# Designing an antibody against an oxoglutarate dehydrogenase inhibitor

The target is the oxoglutarate dehydrogenase inhibitor of Tetrasphaera australiensis: MAPADRPWLEIDGDRYPLIGPTTVLGRDTGASIILDDANISRRHCEIRVTADGPHLVARIKDLGSTNGTWVNGGRADSLLLKTGDRITIGQTALIFHAGRR

The starting antibody Fv, numbered sequentially along each chain: VH: EVQLQESGPSLVKPSQTLSLTCSVTGDSITNNDWSWIRKFPGNKLEYMGYIDFDGDTYYHPSLKSRISITRDTSKNQYYLQLNSVTTEDTATYYCASTWKDVWGAGTTVTVSS VL: DIVLTQSPATLSVTPGDSVSLSCRASQSVDGWLHWYQQKSHESPRLLIKYANQRVSGIPSRFSGSGSGTDFTLSINSVETEDFGMYFCQQLDSNPLTFGGGTKLEIK

The predicted pose of the binder on its target:
Amino acid sequence: MAPADRPWLEIDGDRYPLIGPTTVLGRDTGASIILDDANISRRHCEIRVTADGPHLVARIKDLGSTNGTWVNGGRADSLLLKTGDRITIGQTALIFHAGRR
Amino acid sequence: EVQLQESGPSLVKPSQTLSLTCSVTGDSITNNDWSWIRKFPGNKLEYMGYIDFDGDTYYHPSLKSRISITRDTSKNQYYLQLNSVTTEDTATYYCASTWKDVWGAGTTVTVSS
Amino acid sequence: DIVLTQSPATLSVTPGDSVSLSCRASQSVDGWLHWYQQKSHESPRLLIKYANQRVSGIPSRFSGSGSGTDFTLSINSVETEDFGMYFCQQLDSNPLTFGGGTKLEIK
Repeated sequence: MAPADRPWLEIDGDRYPLIGPTTVLGRDTGASIILDDANISRRHCEIRVTADGPHLVARIKDLGSTNGTWVNGGRADSLLLKTGDRITIGQTALIFHAGRR
Repeated sequence: EVQLQESGPSLVKPSQTLSLTCSVTGDSITNNDWSWIRKFPGNKLEYMGYIDFDGDTYYHPSLKSRISITRDTSKNQYYLQLNSVTTEDTATYYCASTWKDVWGAGTTVTVSS
Repeated sequence: DIVLTQSPATLSVTPGDSVSLSCRASQSVDGWLHWYQQKSHESPRLLIKYANQRVSGIPSRFSGSGSGTDFTLSINSVETEDFGMYFCQQLDSNPLTFGGGTKLEIK
């Protein structure tokens, strides 16, 4: 799989590839993607990437956040993501891209 | 801090197999994708291939019959094998992270009788 | 294979000049393009990721622009440490490929 074919997040127009099997989003320096937003928990949610045959699939999971993890306006505890899903944590919006395959 | 270091022979005879090791420190190799890249005399770069976090490999088509990239997660190392080398394989070989800007210093390999 | 054509092959400038380096792809790579600097006897150094995202620690005189097939690396007011080779790399499609490079040298 080329890098463009793998899952990635769009945050404020910038690209954040989901590197490795687990990506933690949070305010703390221990997160994989660190977001400067006071309404985001230190370890807010994670996105786990796994193989499903020839494809990669991504599951977002809330890690006990204070303000919740929201996908397309609905509160999510655990959810499979698809291209175009809008994720909101705190005041930060992210767009999920599954990649081209 | 993540660091990569190449090791292996500097001289290989034609028709032999070139074997290189990349030692990774400061991160687990299961947390990233890892590449082999070479620079020919004349400053041309070739992306040889990579091994992803799942252990799957992706090779340049021109090398696919001769190349193998493997890893040993217990040693935190990954490897390049290039079979049936010729003088055209003379190059500086780099290991690098695919997504991060972390490169080894490079090791020059000469293929000569 | 996606071919990346860099121009010019050599660019001779005086420190303080502003320059633009071109990378053109044989087919669209969207925004999946990186720019590297490589000085003699050093490993490549990533300057710009994903067409326009400057890597942390890279001086602000470096900027990237473009999408699709036409990409530009701009260096505003070249400094003496900037001389060396510059390569573009596409990450859109396997095999991943590099451009042929532009040599930035002192006039």

All structures and outcomes here are computed by a prediction model, so real binding may differ.

## The rim of the binding site

Q: Heavy Y58 in CDR-H2 has no stable contact with the target, while light N94 in CDR-L3 rests against target A2. What happens in a mutant with heavy Y58F and light N94R?

A: Predicted binding is weaker, and the starting design stays. Heavy F58 only grazes target M1, and light R94 lies against M1 and A2. A long, charged side chain may suit these nonpolar residues poorly, but either mutation could be responsible.

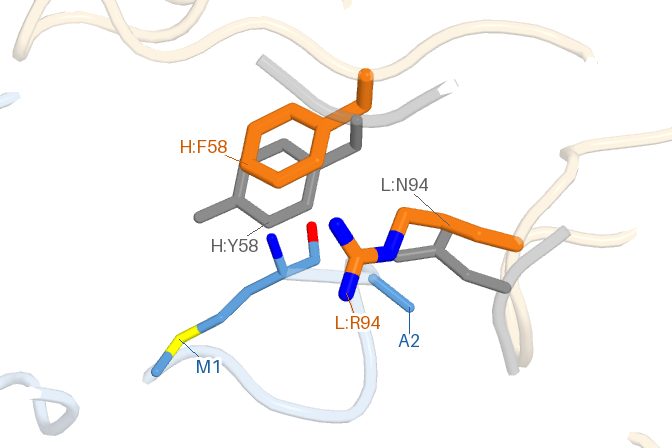
Light N94R and heavy Y58F near target M1 and A2, with old side chains in gray, new ones in orange and target residues in blue. In every panel, a dashed line is a polar contact in that particular model; some don't hold up in repeat predictions, and the text doesn't count them.

Q: Heavy N31 in CDR-H1 brushes target I19, G20 and P21. What does heavy N31T do?

A: It leaves predicted binding about the same and is not kept. The threonine still skims target I19 and G20, so one small polar residue probably serves as well as the other at this edge.

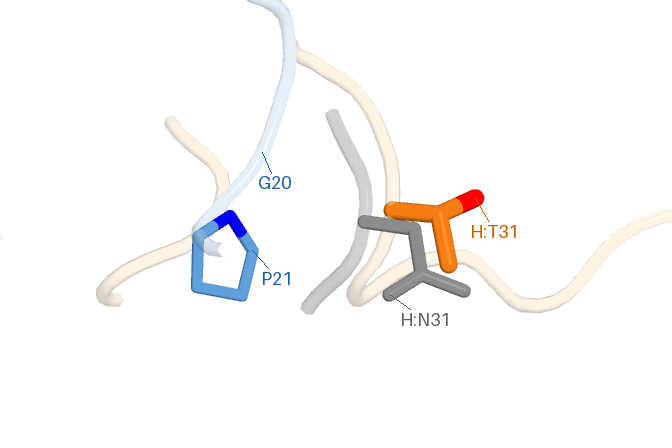
Heavy N31T beside target G20 and P21.

## The heavy chain near target R6

Q: Heavy W99 in CDR-H3 packs against target P3, P17 and I19. How does heavy W99Y compare?

A: Predicted binding is stronger, making this mutant the best design so far. Tyrosine retains the packing and adds a hydrogen bond to target R6. Its ring seems large enough for the nonpolar patch, and its hydroxyl can reach a polar neighbor.

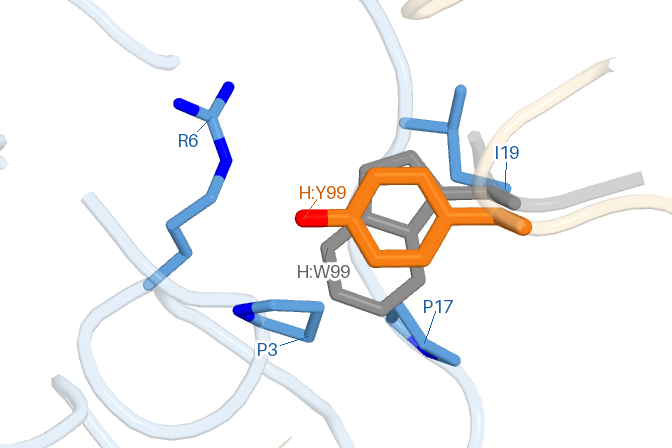
Heavy W99Y among target P3, R6, P17 and I19.

Q: Heavy D33 in CDR-H1 began in a salt bridge with target R6, but with heavy Y99 in place it makes only glancing contact. What follows from heavy D33S?

A: The result is stronger predicted binding, and the mutation is carried forward. The serine just brushes target I19. Elsewhere, heavy K100 settles against I19, and heavy F53 stops packing on target R6. A carboxylate without a close partner is costly to shield from water, which may explain why a small neutral residue does better.

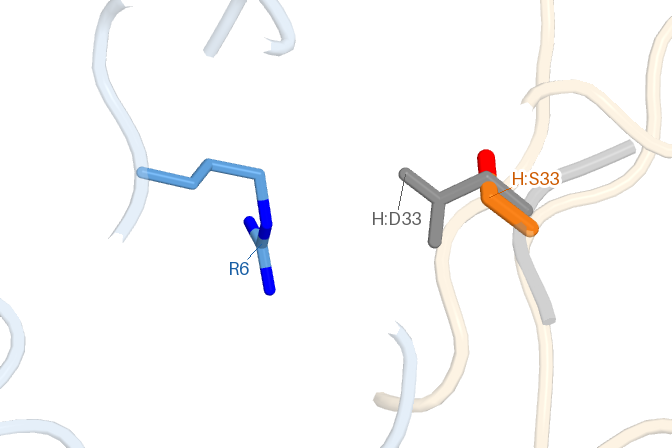
Heavy D33S near target R6.

## The light chain against target P17 and P3

Q: Light Y50 in CDR-L2 lies against target R15 and P17. What is the effect of light Y50L?

A: This mutant has weaker predicted binding and is set aside. Leucine touches the same residues, and light W32 now reaches target P17 too. The difference may be shape, since a flat aromatic ring lies against arginine and proline better than a branched side chain does.

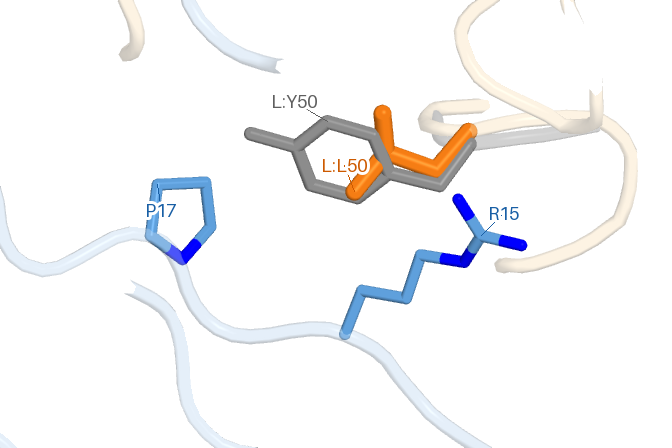
Light Y50L with target R15 and P17.

Q: Light L91 in CDR-L3 packs against target P3, and its backbone forms a hydrogen bond with the backbone of target A4. How does light L91F fare?

A: Predicted binding weakens, so the leucine stays. Both interactions survive, and the contacts do not explain the loss. The ring may simply be too bulky here.

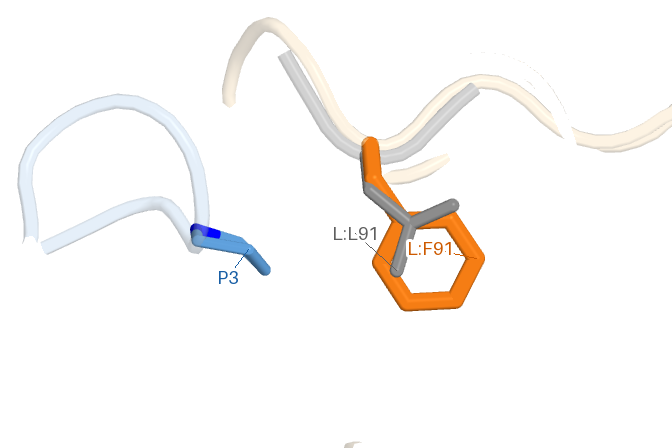
Light L91F beside target P3.

## The loops around the target's N-terminus

Q: Heavy T98 in CDR-H3 has no lasting target contact, and light N94 still rests on target A2. What do heavy T98F and light N94T do together?

A: They give stronger predicted binding, and both join the best design so far. Heavy F98 packs against target P3 and R6, while light T94 stays on A2. Heavy Y50 gains a hydrogen bond to target R6 and light L96 reaches A2, although heavy K100 leaves I19. The new ring plausibly fills unused space, but this mutant cannot divide the credit between its mutations.

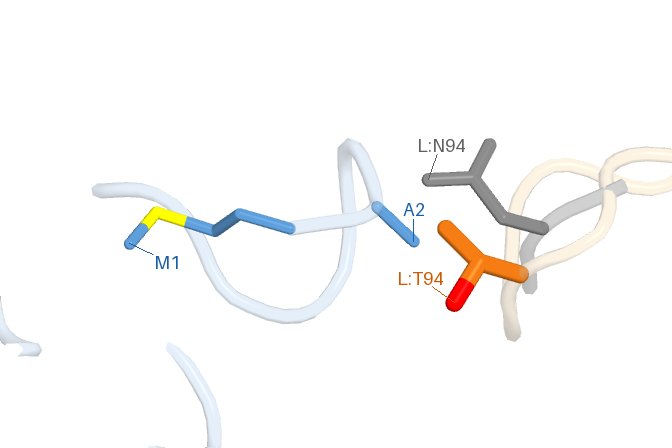
Light N94T near target M1 and A2.

Q: Light L91 contacts target P3 and A4, and light T94 contacts target A2. What comes of light L91I with light T94L?

A: There is little change in predicted binding, and neither is adopted. Light I91 preserves the leucine's interactions, and light L94 extends to target M1. However, light L96 loses target A2, and light D30 loses its salt bridge to target R15. The gains and losses may cancel.

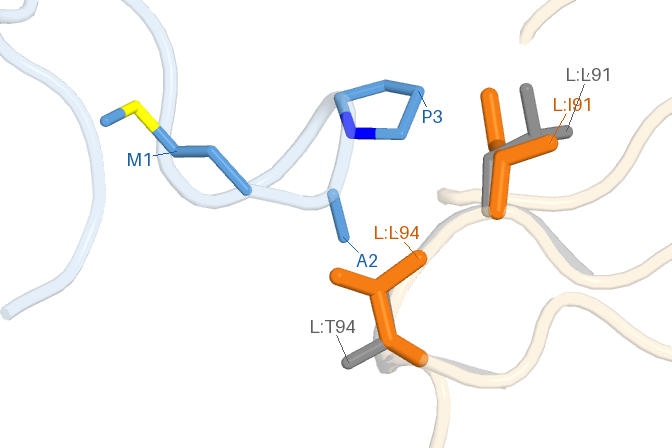
Light L91I and light T94L with target M1, A2 and P3.

Q: Heavy S33 now grazes target R6, and light L96 in CDR-L3 packs against target A2 and P3. What happens with heavy S33G and light L96P?

A: Predicted binding is much weaker, and the pair is dropped. Neither new residue holds a contact with the target. Heavy Y50 also loses its hydrogen bond to target R6, and light Q53 no longer packs on R15. Removing the leucine's nonpolar surface is a likely cost, though glycine and proline could each disturb their loops.

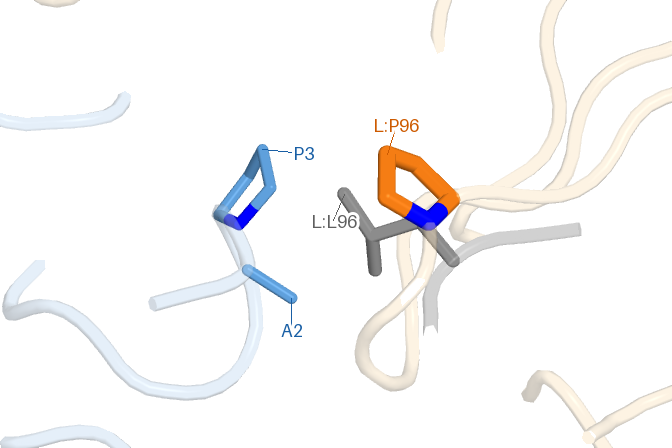
Light L96P near target A2 and P3.

Q: Heavy N32 in CDR-H1 sits against target I19, and light L91 against target P3. How does a mutant with heavy N32V and light L91I behave?

A: Its predicted binding is weaker, so it is not kept. Both positions hold their contacts, while light Q53 again stops packing on target R15. The contacts offer little explanation. Light L91I appeared earlier in a neutral mutant, which casts some suspicion on the valine.

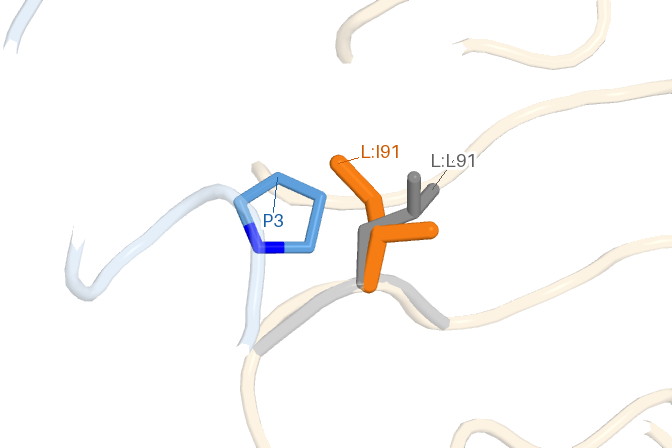
Light L91I beside target P3.

## The target's charged side chains

Q: Light Y50 covers target R15 and P17. What does light Y50D do there?

A: It makes predicted binding much weaker and is discarded. The aspartate still touches target R15, and both it and light K49 form hydrogen bonds to that residue's backbone. But it loses target P17 and sits close to the negative charge of target D14, while light Q53 stops packing on R15. Repulsion probably adds to the cost of losing the ring, already suggested by light Y50L.

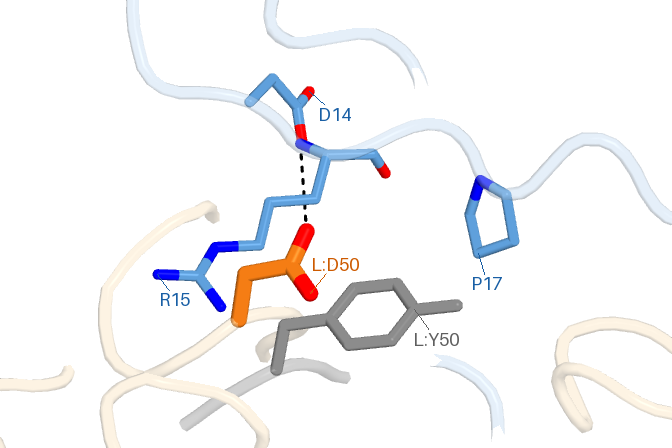
Light Y50D with target D14, R15 and P17.

Q: Heavy F98 packs against target P3 and R6. What changes with heavy F98E?

A: Weaker predicted binding leaves the phenylalanine in place. The glutamate makes no salt bridge with target R6 and hardly reaches P3. This single mutation suggests that the position benefits more from a broad nonpolar surface than from a charge opposite to the arginine's.

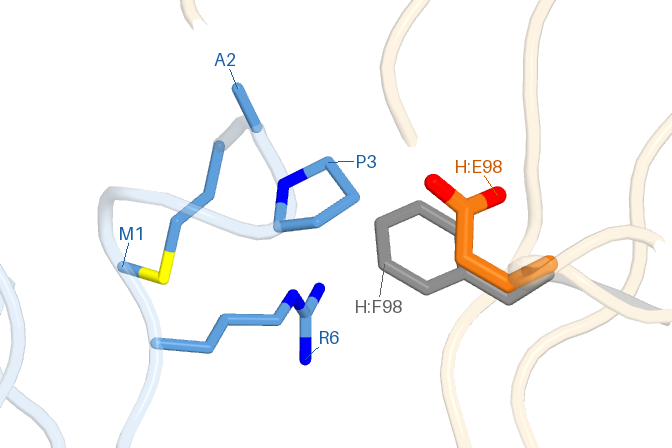
Heavy F98E near target M1, A2, P3 and R6.

Q: Light D92 in CDR-L3 holds target R100 through a salt bridge and a backbone hydrogen bond, next to light L91 on target P3. What results from light L91I with light D92S?

A: Predicted binding holds about level, and the best design so far is unchanged. Light I91 keeps the leucine's contacts. Light S92 retains the backbone bond and replaces the salt bridge with a hydrogen bond, which may be enough. The salt bridge from light D30 to target R15 also disappears.

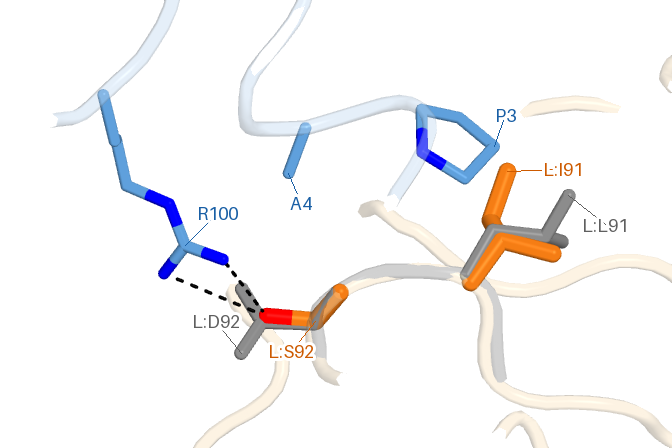
Light D92S and light L91I with target P3, A4 and R100.

## The central patch and its flanks

Q: Heavy Y99 lies against target P3, P17 and I19. How does the complex respond to heavy Y99R?

A: Predicted binding becomes much weaker, and the tyrosine stays. The antibody shifts on the target, leaving the arginine in faint contact with target T23 and S32. Heavy N32 loses target I19, heavy F98 loses P3, and heavy Y50 loses its bond to R6. Tryptophan and tyrosine both sat on the nonpolar patch, so an aromatic ring here probably anchors the whole arrangement.

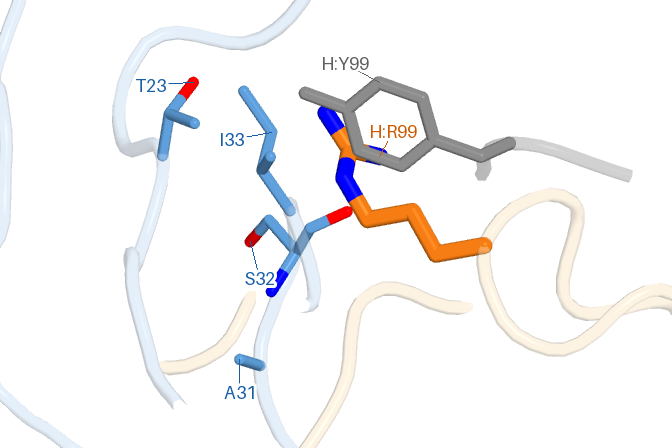
Heavy Y99R near target T23, A31, S32 and I33, with the old binder laid onto the new pose.

Q: Light D92 pairs with target R100. What happens with light D92Y?

A: Predicted binding is essentially unchanged, and the mutation is not adopted. The tyrosine packs against target R100 and keeps the backbone hydrogen bond. That bond, common to every residue tried here, may matter more than the side chain's charge.

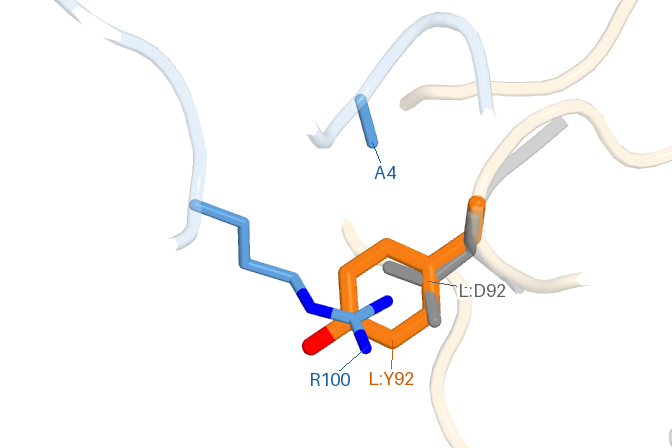
Light D92Y with target A4 and R100.

Q: Heavy N32 touches target I19, and heavy F53 in CDR-H2 spans target G20, P21 and V49. What is the effect of heavy N32L with heavy F53M?

A: The mutant shows much weaker predicted binding and is left behind. Heavy L32 stays on target I19, but heavy M53 misses V49. Target R6 gains packing and a hydrogen bond from heavy Y99, yet loses its interactions with heavy Y50, D52 and F98. Disruption of that cluster is a plausible cause, though it cannot be pinned on either mutation.

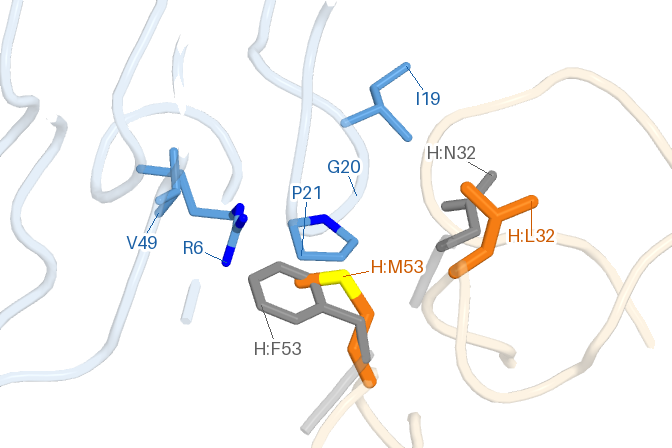
Heavy F53M and heavy N32L with target R6, I19, G20, P21 and V49.

Q: Light D92 still has its salt bridge and backbone bond to target R100. What does light D92S do alone?

A: Again predicted binding stays about the same, and the aspartate remains. Serine forms hydrogen bonds to target R100 through both backbone and side chain, while light D30 trades its salt bridge with target R15 for a backbone hydrogen bond. Since the result is similar with or without light L91I, that isoleucine appears roughly neutral too.

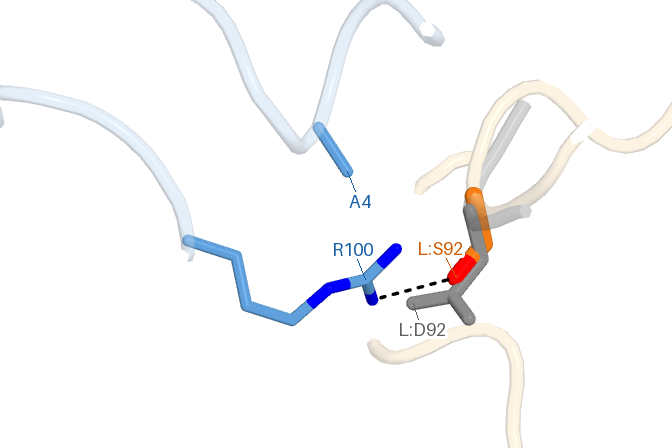
Light D92S with target A4 and R100.

Q: Heavy D52 in CDR-H2 forms a salt bridge with target R6, and light L91 contacts target P3 and A4. How do heavy D52W and light L91D fare together?

A: Much weaker predicted binding rules this mutant out. Heavy W52 packs against target P3 and R6, and light D91 touches P3 but loses the backbone bond to A4. Heavy D54 and D56 pick up salt bridges to target R6, while heavy Y50 and F98 let go of it. Heavy F53 replaces heavy N32 on target I19. Crowding by the tryptophan and a charge against the proline could both contribute.

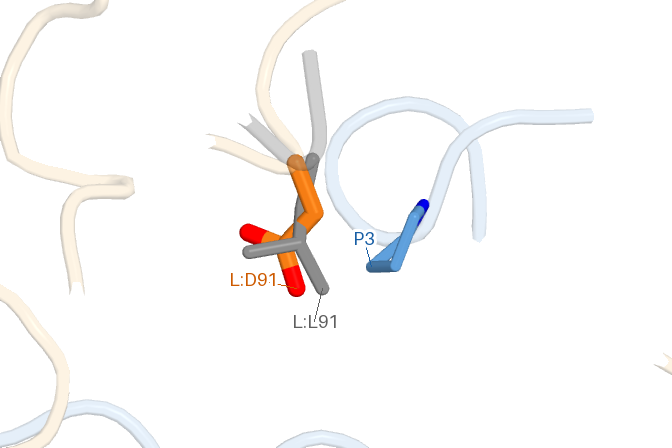
Light L91D beside target P3.

## The interface as a whole

The overall best design carries heavy D33S, heavy T98F, heavy W99Y and light N94T. Its predicted binding is much stronger than that of the starting design, and its interface is modelled with confidence.

Its sequence is: VH: EVQLQESGPSLVKPSQTLSLTCSVTGDSITNNSWSWIRKFPGNKLEYMGYIDFDGDTYYHPSLKSRISITRDTSKNQYYLQLNSVTTEDTATYYCASFYKDVWGAGTTVTVSS VL: DIVLTQSPATLSVTPGDSVSLSCRASQSVDGWLHWYQQKSHESPRLLIKYANQRVSGIPSRFSGSGSGTDFTLSINSVETEDFGMYFCQQLDSTPLTFGGGTKLEIK

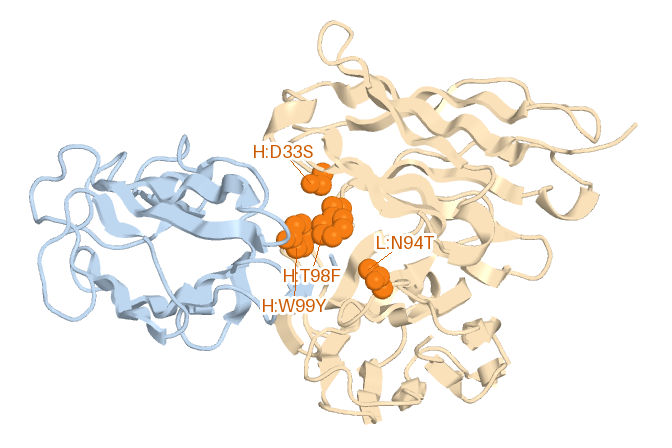
The final complex, with the target in pale blue, the antibody in pale orange and the side chains that differ from the start as orange spheres.

The predictions favor aromatic and nonpolar cover over target P3, P17 and I19. Tyrosine does best of the residues tried at heavy 99, and phenylalanine outperforms glutamate at heavy 98. Light 50 favors its tyrosine against target R15 and P17, while light 91 suits leucine or isoleucine, with its backbone bonded to target A4. Light W32 packs against target P3, A4, W8 and R15, but was never varied.

Around target R6, the favored arrangement has heavy Y50 and D52 as polar partners and a small, neutral serine at heavy 33. Heavy N32, F53 and D52 and light L96 look worth preserving, although they were changed only in paired mutations. There is more freedom at heavy 31, which accepts threonine, and at light 92, where serine or tyrosine keeps the backbone bond to target R100.

The predictions disfavor charged residues in place of the rings at heavy 98, heavy 99 and light 50, and a bulky ring at light 91. On this target, a nearby arginine is not reason enough to add an acidic side chain, especially beside target D14.